# Editing a minibinder against a NIPSNAP family protein

The target, a NIPSNAP family protein from Planctomycetota: MKKMKRQIGLLCLTIMAGLWIVSETRVHADDHETKVSDQAEGPHYFEQRIYTTADGKLPNLHARFRNHTNYLFVKHGMQLIGYWTPTDKPNTLIYMLAYPSKEARAASWKAFMADPEWQKVWAESKEKAGGPIVTKVEEIFMTPTDYSPQR

The starting design, a 72-residue minibinder: SLKEFLEKLLPNVEVIIEDDGGLLDVRLIDKDTGEVDSFEIYVDDDGDVKLNPEALTPEEIKKIKEYVKKEQ

Modelled complex:
Amino acid sequence: MKKMKRQIGLLCLTIMAGLWIVSETRVHADDHETKVSDQAEGPHYFEQRIYTTADGKLPNLHARFRNHTNYLFVKHGMQLIGYWTPTDKPNTLIYMLAYPSKEARAASWKAFMADPEWQKVWAESKEKAGGPIVTKVEEIFMTPTDYSPQR
Amino acid sequence: SLKEFLEKLLPNVEVIIEDDGGLLDVRLIDKDTGEVDSFEIYVDDDGDVKLNPEALTPEEIKKIKEYVKKEQ
């Protein structure tokens, strides 16, 4: 039973020995700064989505989310906040996503919608259900208050 | 315009579109009930139209794709 756990991390320090870091760090700083600029600061951008299903199809929607959609959301940079069903409405799923920014939301949704795996899942879930699953989608875009635990 | 096209294609709706960096957020508002249905549209780098409506028919999706392609 072999794990290639012997990590190459020690060798990534291929530093040019004897070089002071002064002049060479600017090139690495450009790469490092690019990675740092991908880490947005400040409050997140939030989206609540409300799905209404056709009668009897909420279990199909749950299965699609549990088995496929949640993974694909995370794959494409969406933060999963929570999933709820209202206590007084049938055929309804309410869920909330967060993004580092409004611009990040746009990029995440473009990537998700372009993913061939999602396109396949979307088509196959409707076929397995014998027709459309969701009949209405409502969206609410939100910024957090200063007292929100999620920011 | 895409708004005018959608209002002709889809029965009895007012259409609101917000452009968010090339991702179009489309809201369809039923004029009688006020109920809202929403979906997204964008055109990828290859010129292919992507959209994710849950409640539209395959024919409606096809017509939207054709219209958006011609507007490129």

The site on the target had a helical side, where positively charged Lys102, Arg105 and Lys110 lay among nonpolar Ala106, Trp109, Met113 and Trp122. Alongside ran a strand carrying Thr135, Lys136, Val137 and Glu139. The binder's third strand paired with it, the backbone of binder Ser38 hydrogen bonding to that of target Val137.

Each step edited the binder, starting from the best design so far. All structures and outcomes were computed rather than measured, with each effect judged by comparing predicted interfaces.

## Step 1: Glu54 and Ala55

With the loop edits glutamate 54 to aspartate and alanine 55 to valine in place, predicted binding was far weaker than for the starting design. Asp54 kept the salt bridge to target Arg64 and the hydrogen bond to Trp122, but the shorter side chain no longer reached Val137. Val55 spread from target Thr135 onto Lys136 and Val137. Either edit could have been responsible, and neither was kept.

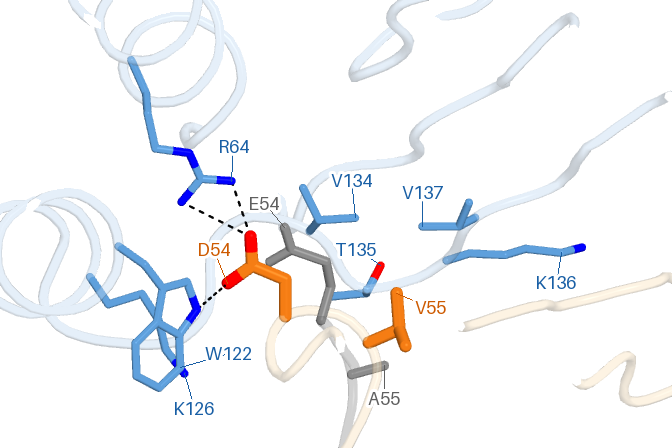
Glutamate 54 to aspartate and alanine 55 to valine, old side chains gray and new ones orange, with target residues including Arg64, Trp122 and Val137 in blue. These views use one predicted model apiece and draw its polar contacts as dashes; the text follows the consensus of the predictions, so the two can differ.

## Step 2: Glu54

Modelled binding after editing glutamate 54 to leucine was much weaker. Leucine lay against target Tyr51, Trp122, Val134 and Val137, but gave up the polar bonds to Arg64 and Trp122. Its shorter, branched side chain may have fitted too poorly to compensate. The starting design stood.

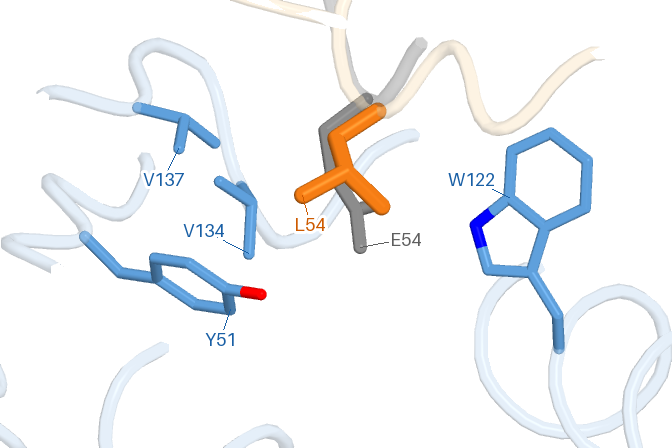
Glutamate 54 to leucine near target Tyr51, Trp122 and Val134, with the old binder overlaid on the new pose.

## Step 3: Glu18 and Glu54

Relative to the starting design, glutamate 18 to aspartate with glutamate 54 to tyrosine was predicted to strongly disfavor complex formation. Asp18, on the first strand, gained a salt bridge to target Lys102. Tyr54 still touched target Val134 and Val137 but lost Arg64 and Trp122, suggesting that a rigid ring was an awkward fit. Both edits were dropped.

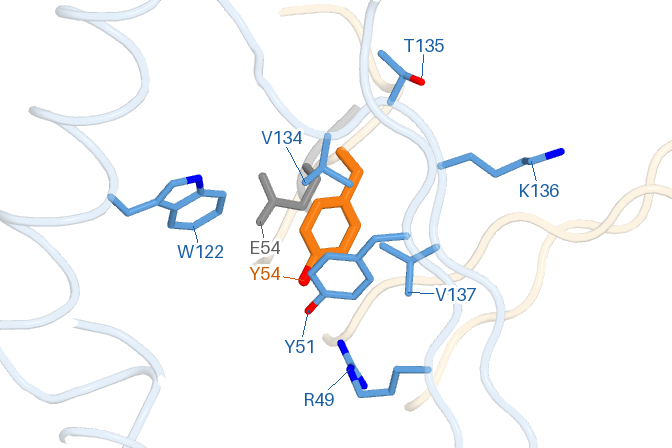
Glutamate 54 to tyrosine near target Trp122, Val134 and Val137.

## Step 4: Val36 and Glu40

With valine 36 to threonine and glutamate 40 to methionine, both on the third strand, the modelled association with the target improved. Position 36 only grazed the target strand before and after. Glu40 had formed salt bridges with target Arg49 and Arg105, but also sat near the like charges of target Glu47 and Glu139. Met40 instead nestled against Trp109 and Met113.

Trading mixed electrostatics for nonpolar packing is a plausible explanation, though neither edit was tested alone. Both were carried forward.

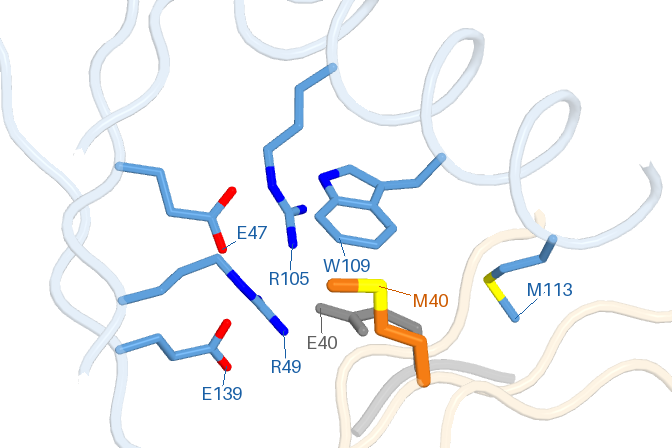
Glutamate 40 to methionine among target Arg49, Arg105, Trp109 and Met113.

## Step 5: Asp20

With aspartate 20 to threonine in place, predicted binding was stronger than for the best design so far. On the first strand, Asp20 had rested on target Lys102, while Thr20 also reached Ala106. Threonine's methyl group probably suited that small nonpolar surface. Binder Tyr42 also regained contact with target Met113, lost in the previous step. The edit was kept.

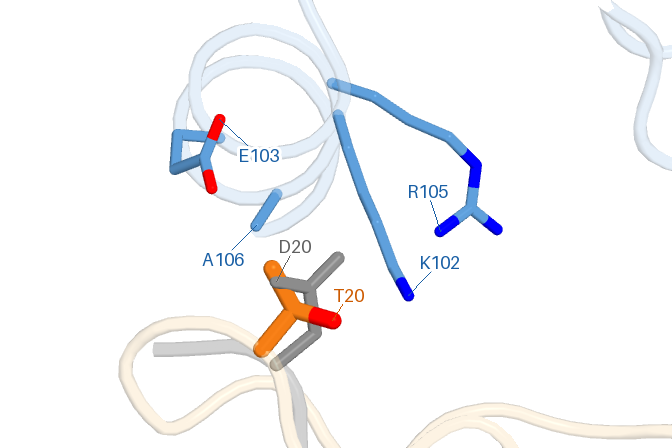
Aspartate 20 to threonine beside target Lys102, Glu103 and Ala106.

## Step 6: Ala55 and Pro58

Computed binding after alanine 55 to arginine and proline 58 to aspartate was stronger. Ala55 had simply touched target Thr135. The longer arginine hydrogen bonded to that residue's backbone and lay along Lys136, while binder Glu54 lost its salt bridge to target Arg64. Position 58, in the second helix, made no lasting contact either way, although an indirect contribution remains possible. Both edits joined the best design so far.

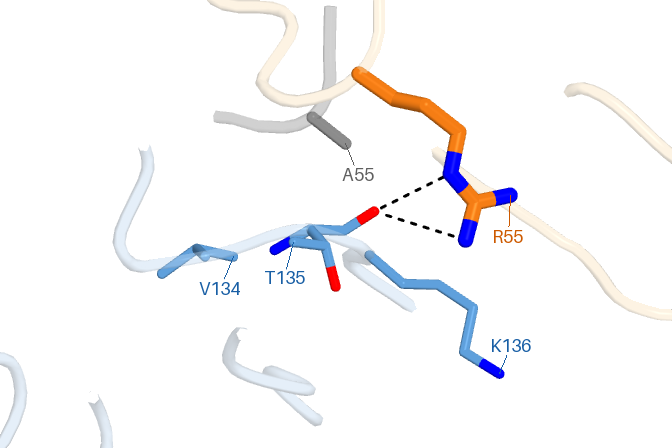
Alanine 55 to arginine beside target Val134, Thr135 and Lys136.

## Step 7: Thr20

Relative to the best design so far, reverting threonine 20 to aspartate was predicted to disfavor complex formation. Aspartate gained a salt bridge to target Arg105 but lost contact with Glu103 and Ala106, and a salt bridge that binder Glu18 had formed with target Lys102 broke. Close packing seemed to matter more here than charge, and Thr20 stayed.

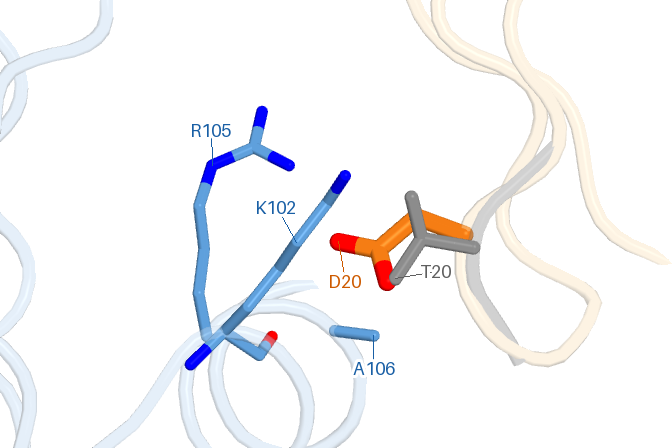
Threonine 20 to aspartate near target Lys102, Arg105 and Ala106, with the old binder overlaid on the new pose.

## Step 8: Leu51

With leucine 51 to phenylalanine, on the fourth strand, the modelled association deteriorated. Both side chains merely brushed target Met113, so direct contact does not explain the result. The binder shifted, perhaps to accommodate the ring, and Arg55 lost its hydrogen bond to target Thr135. Leu51 was retained.

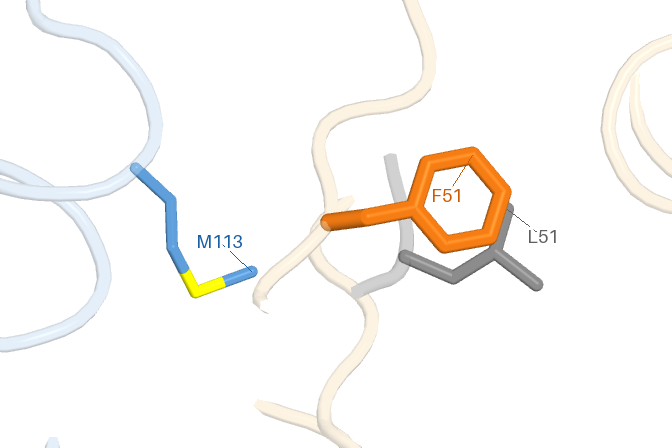
Leucine 51 to phenylalanine near target Met113.

## Step 9: Leu23 and Leu51

With leucine 23 to isoleucine and leucine 51 to phenylalanine in place, predicted binding was far weaker than for the best design so far. Ile23, on the second strand, kept target Ala106 and Lys110 and added Trp109, but the binder again shifted and lost Arg55's hydrogen bond. The drop exceeded that for Phe51 alone, suggesting that isoleucine added a cost of its own. Neither edit was kept.

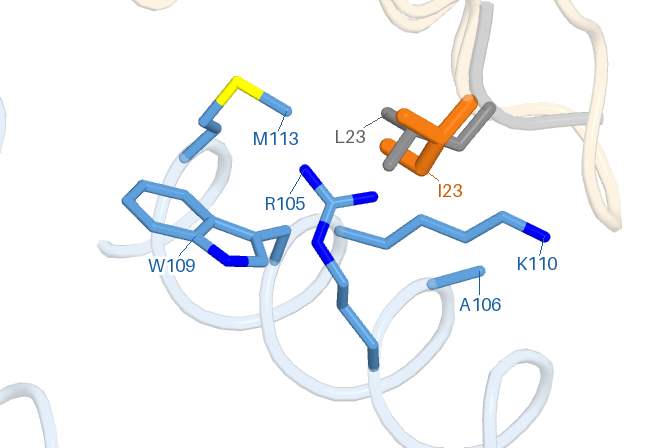
Leucine 23 to isoleucine beside target Ala106, Trp109 and Lys110.

## Step 10: Arg27

Predicted binding after arginine 27 to lysine was about the same. From the second strand, arginine had bonded to both the backbone and the charged side chain of target Glu139, whereas lysine found no stable partner. Those bonds may have been worth little, as is common where water competes for polar groups. With nothing gained, Arg27 stayed.

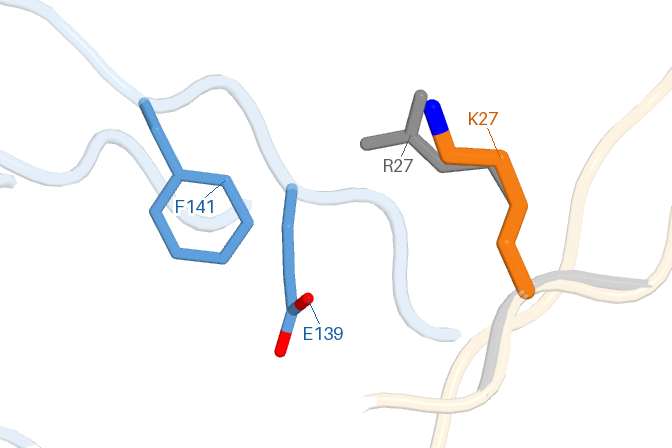
Arginine 27 to lysine near target Glu139 and Phe141.

## Step 11: Thr20 and Arg55

Compared with the best design so far, threonine 20 to histidine with arginine 55 to tyrosine was predicted to disfavor complex formation. His20 only skimmed the target helix where threonine had sat snugly. Tyr55 leaned on target Thr135 and Val137 without arginine's hydrogen bond, and the binder moved. Either ring might have caused the decline, and both were discarded.

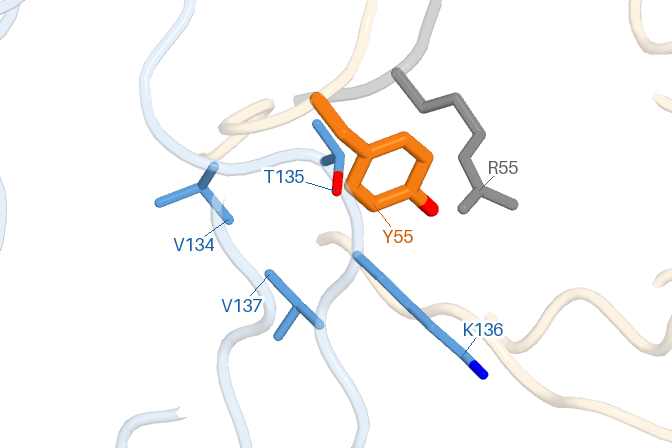
Arginine 55 to tyrosine beside target Thr135, Lys136 and Val137.

## Step 12: Asp25

With aspartate 25 to tryptophan, the computed association deteriorated sharply. Asp25, on the second strand, had formed a salt bridge with target Arg105. The variant could not be placed reliably, so its contacts are unknown, but lost charge pairing and added bulk are both plausible causes. Asp25 remained.

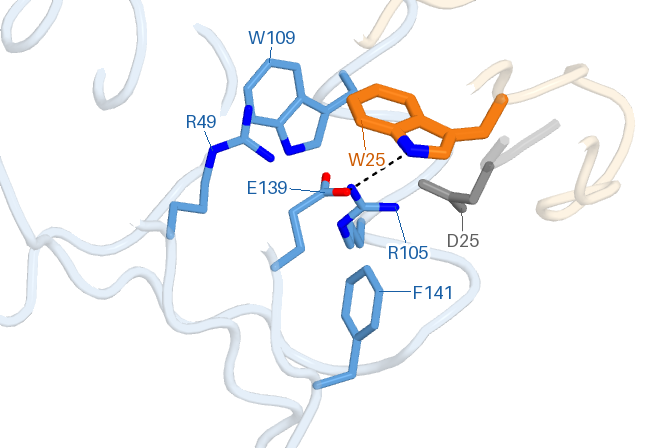
Aspartate 25 to tryptophan with target Arg49, Arg105 and Trp109.

## Step 13: Gly21 and Asn52

With the loop edits glycine 21 to leucine and asparagine 52 to alanine in place, modelled binding was weaker than for the best design so far. Leu21 kept the backbone hydrogen bond to target Lys110 and took over Thr20's contact with target Glu103. Ala52 still touched target Met113, but binder Arg55 lost its hydrogen bond. Either edit may have disturbed its loop's shape, and neither was carried forward.

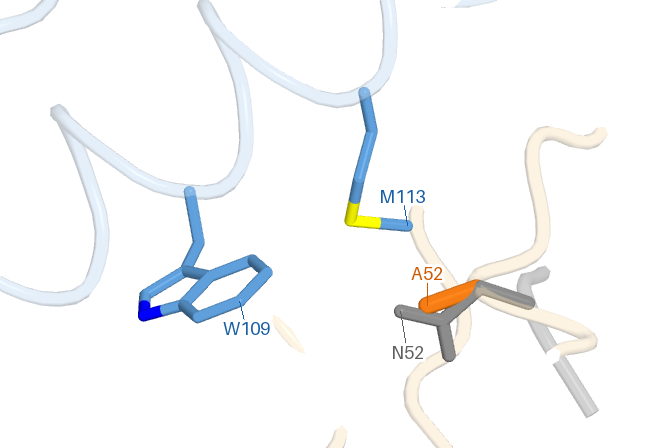
Asparagine 52 to alanine near target Trp109 and Met113.

## Step 14: Glu35 and Asp37

Predicted binding after glutamate 35 to arginine and aspartate 37 to asparagine was much weaker. Both third-strand acids had met target Lys136, Glu35 through a salt bridge. Arg35 made no consistent contact, while Asn37 kept aspartate's contacts and added a hydrogen bond to the backbone of target Thr135. Removing negative charge beside the lysine probably outweighed that gain. The pair was dropped.

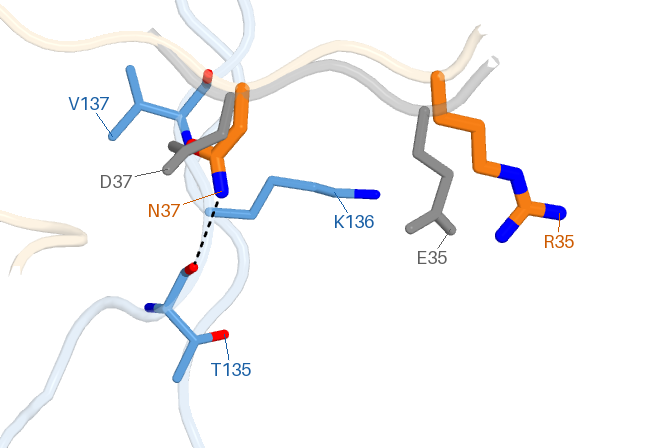
Glutamate 35 to arginine and aspartate 37 to asparagine beside target Thr135, Lys136 and Val137.

## Step 15: Glu18 and Met40

Relative to the best design so far, glutamate 18 to tyrosine with methionine 40 to valine was predicted to strongly disfavor complex formation. Glu18 had paired with target Lys102, and Met40 had reached Trp109 and Met113. Tyrosine lacks that charge and valine that reach, but no trustworthy arrangement emerged to show which mattered. Both edits were set aside.

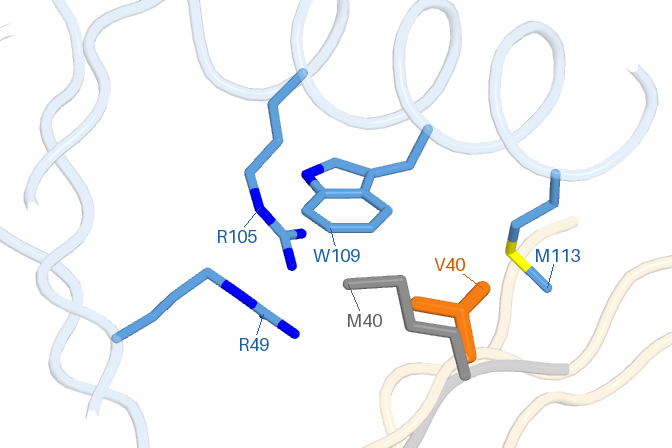
Methionine 40 to valine near target Trp109 and Met113, with the variant overlaid on the earlier design's pose.

## Step 16: Tyr42 and Glu54

With tyrosine 42 to phenylalanine and glutamate 54 to methionine, the modelled association seemed to hold. Phe42, on the third strand, covered target Lys110 and Met113 as tyrosine had. Met54 traded the hydrogen bond to target Trp122 for packing across Trp122, Val134, Thr135 and Val137. Unlike leucine, methionine shares glutamate's long, flexible stem, which may explain the tolerance, although the binder had also changed since step 2. Neither edit was adopted.

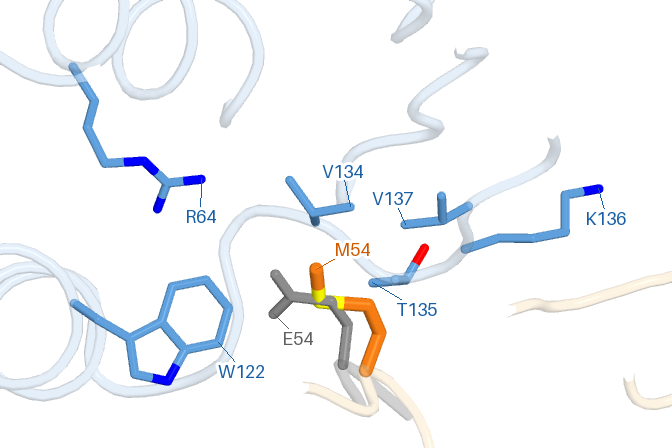
Glutamate 54 to methionine among target Trp122, Val134, Thr135 and Val137.

## Step 17: Gly21 and Tyr42

With glycine 21 to tyrosine and tyrosine 42 to glutamine in place, computed binding was weaker than for the best design so far. Like Leu21, Tyr21 kept its backbone bond to target Lys110 and replaced binder Thr20 against target Glu103. Gln42 retained target Lys110 but lost Met113. Crowding at position 21 or the missing ring at 42 could account for this, and both edits were dropped.

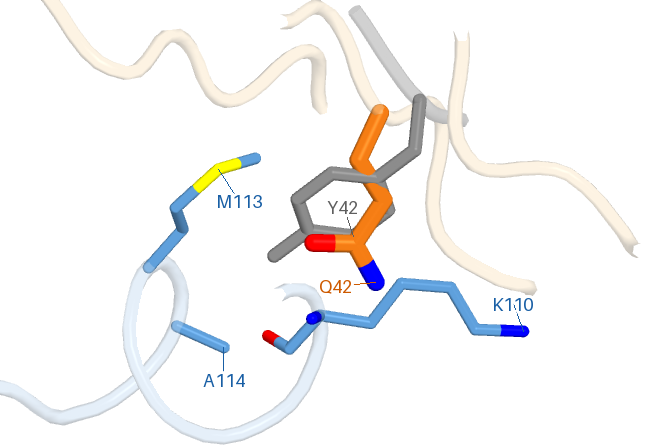
Tyrosine 42 to glutamine beside target Lys110, Met113 and Ala114.

## Step 18: Glu35 and Glu54

Modelled binding after glutamate 35 to methionine and glutamate 54 to asparagine was far weaker. Neutral Met35 could not form the salt bridge to target Lys136 and hardly met it. The shorter Asn54 touched target Val134 and Val137 but lost Trp122. Either loss may have contributed, so both glutamates stayed.

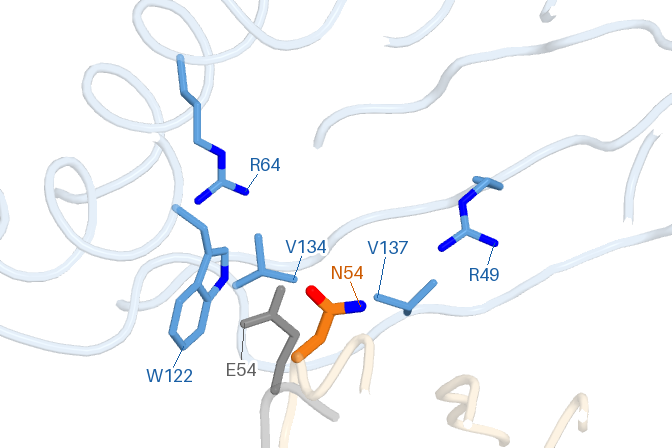
Glutamate 54 to asparagine near target Trp122, Val134 and Val137.

## Step 19: Asn52 and Glu54

Against the best design so far, asparagine 52 to histidine with glutamate 54 to leucine was predicted to heavily disfavor complex formation. The original loop residues had engaged target Met113, Trp122 and Val134, but the variant's placement was too uncertain to interpret. The outcome echoed leucine's in step 2, though histidine may have contributed. Neither edit was kept.

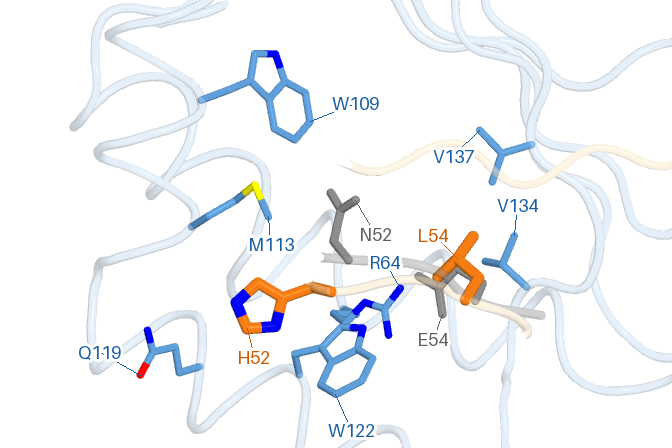
Asparagine 52 to histidine and glutamate 54 to leucine with target Met113, Trp122 and Val134.

## What this target wants from a binder

The best design overall came from step 6: SLKEFLEKLLPNVEVIIEDTGGLLDVRLIDKDTGETDSFMIYVDDDGDVKLNPERLTDEEIKKIKEYVKKEQ

It carried Thr20, Thr36, Met40, Arg55 and Asp58. Its predicted binding was far stronger than the starting design's, and its interface was modelled with confidence.

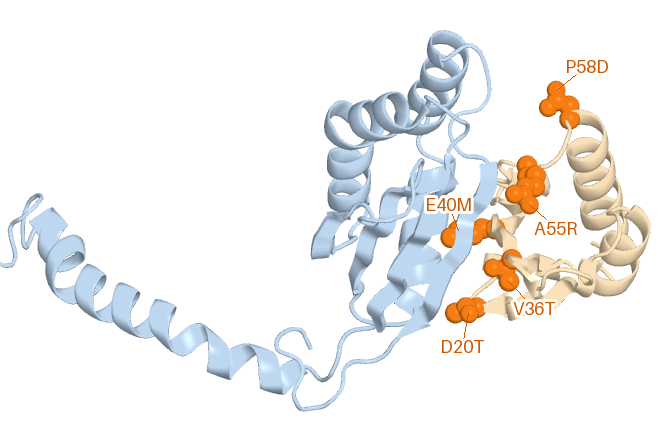
The final complex, with the target pale blue, the binder pale orange and side chains that differ from the start as orange spheres.

Along the target's helical side, the predictions favor compact threonine at binder position 20, the only gain traced to a single edit. They also favor keeping Gly21 and Leu23, with flexible, nonpolar methionine at 40 and an aromatic ring at 42, although that evidence came from paired edits. Acids appear useful facing the target's positive charges, particularly binder Asp25 opposite Arg105 and binder Glu35 opposite Lys136.

Along the target's strand, the favored design pairs backbones through binder Ser38 and reaches target Thr135 with Arg55, while position 27 accepts arginine or lysine. Beside target Trp122 and Val134, position 54 seems to prefer a long, flexible side chain such as glutamate or methionine.

The predictions argue against tryptophan at 25, phenylalanine at 51 and leucine at 54. Less directly, they discourage short or aromatic residues at 54, bulk at 21 and removing the acid at 35.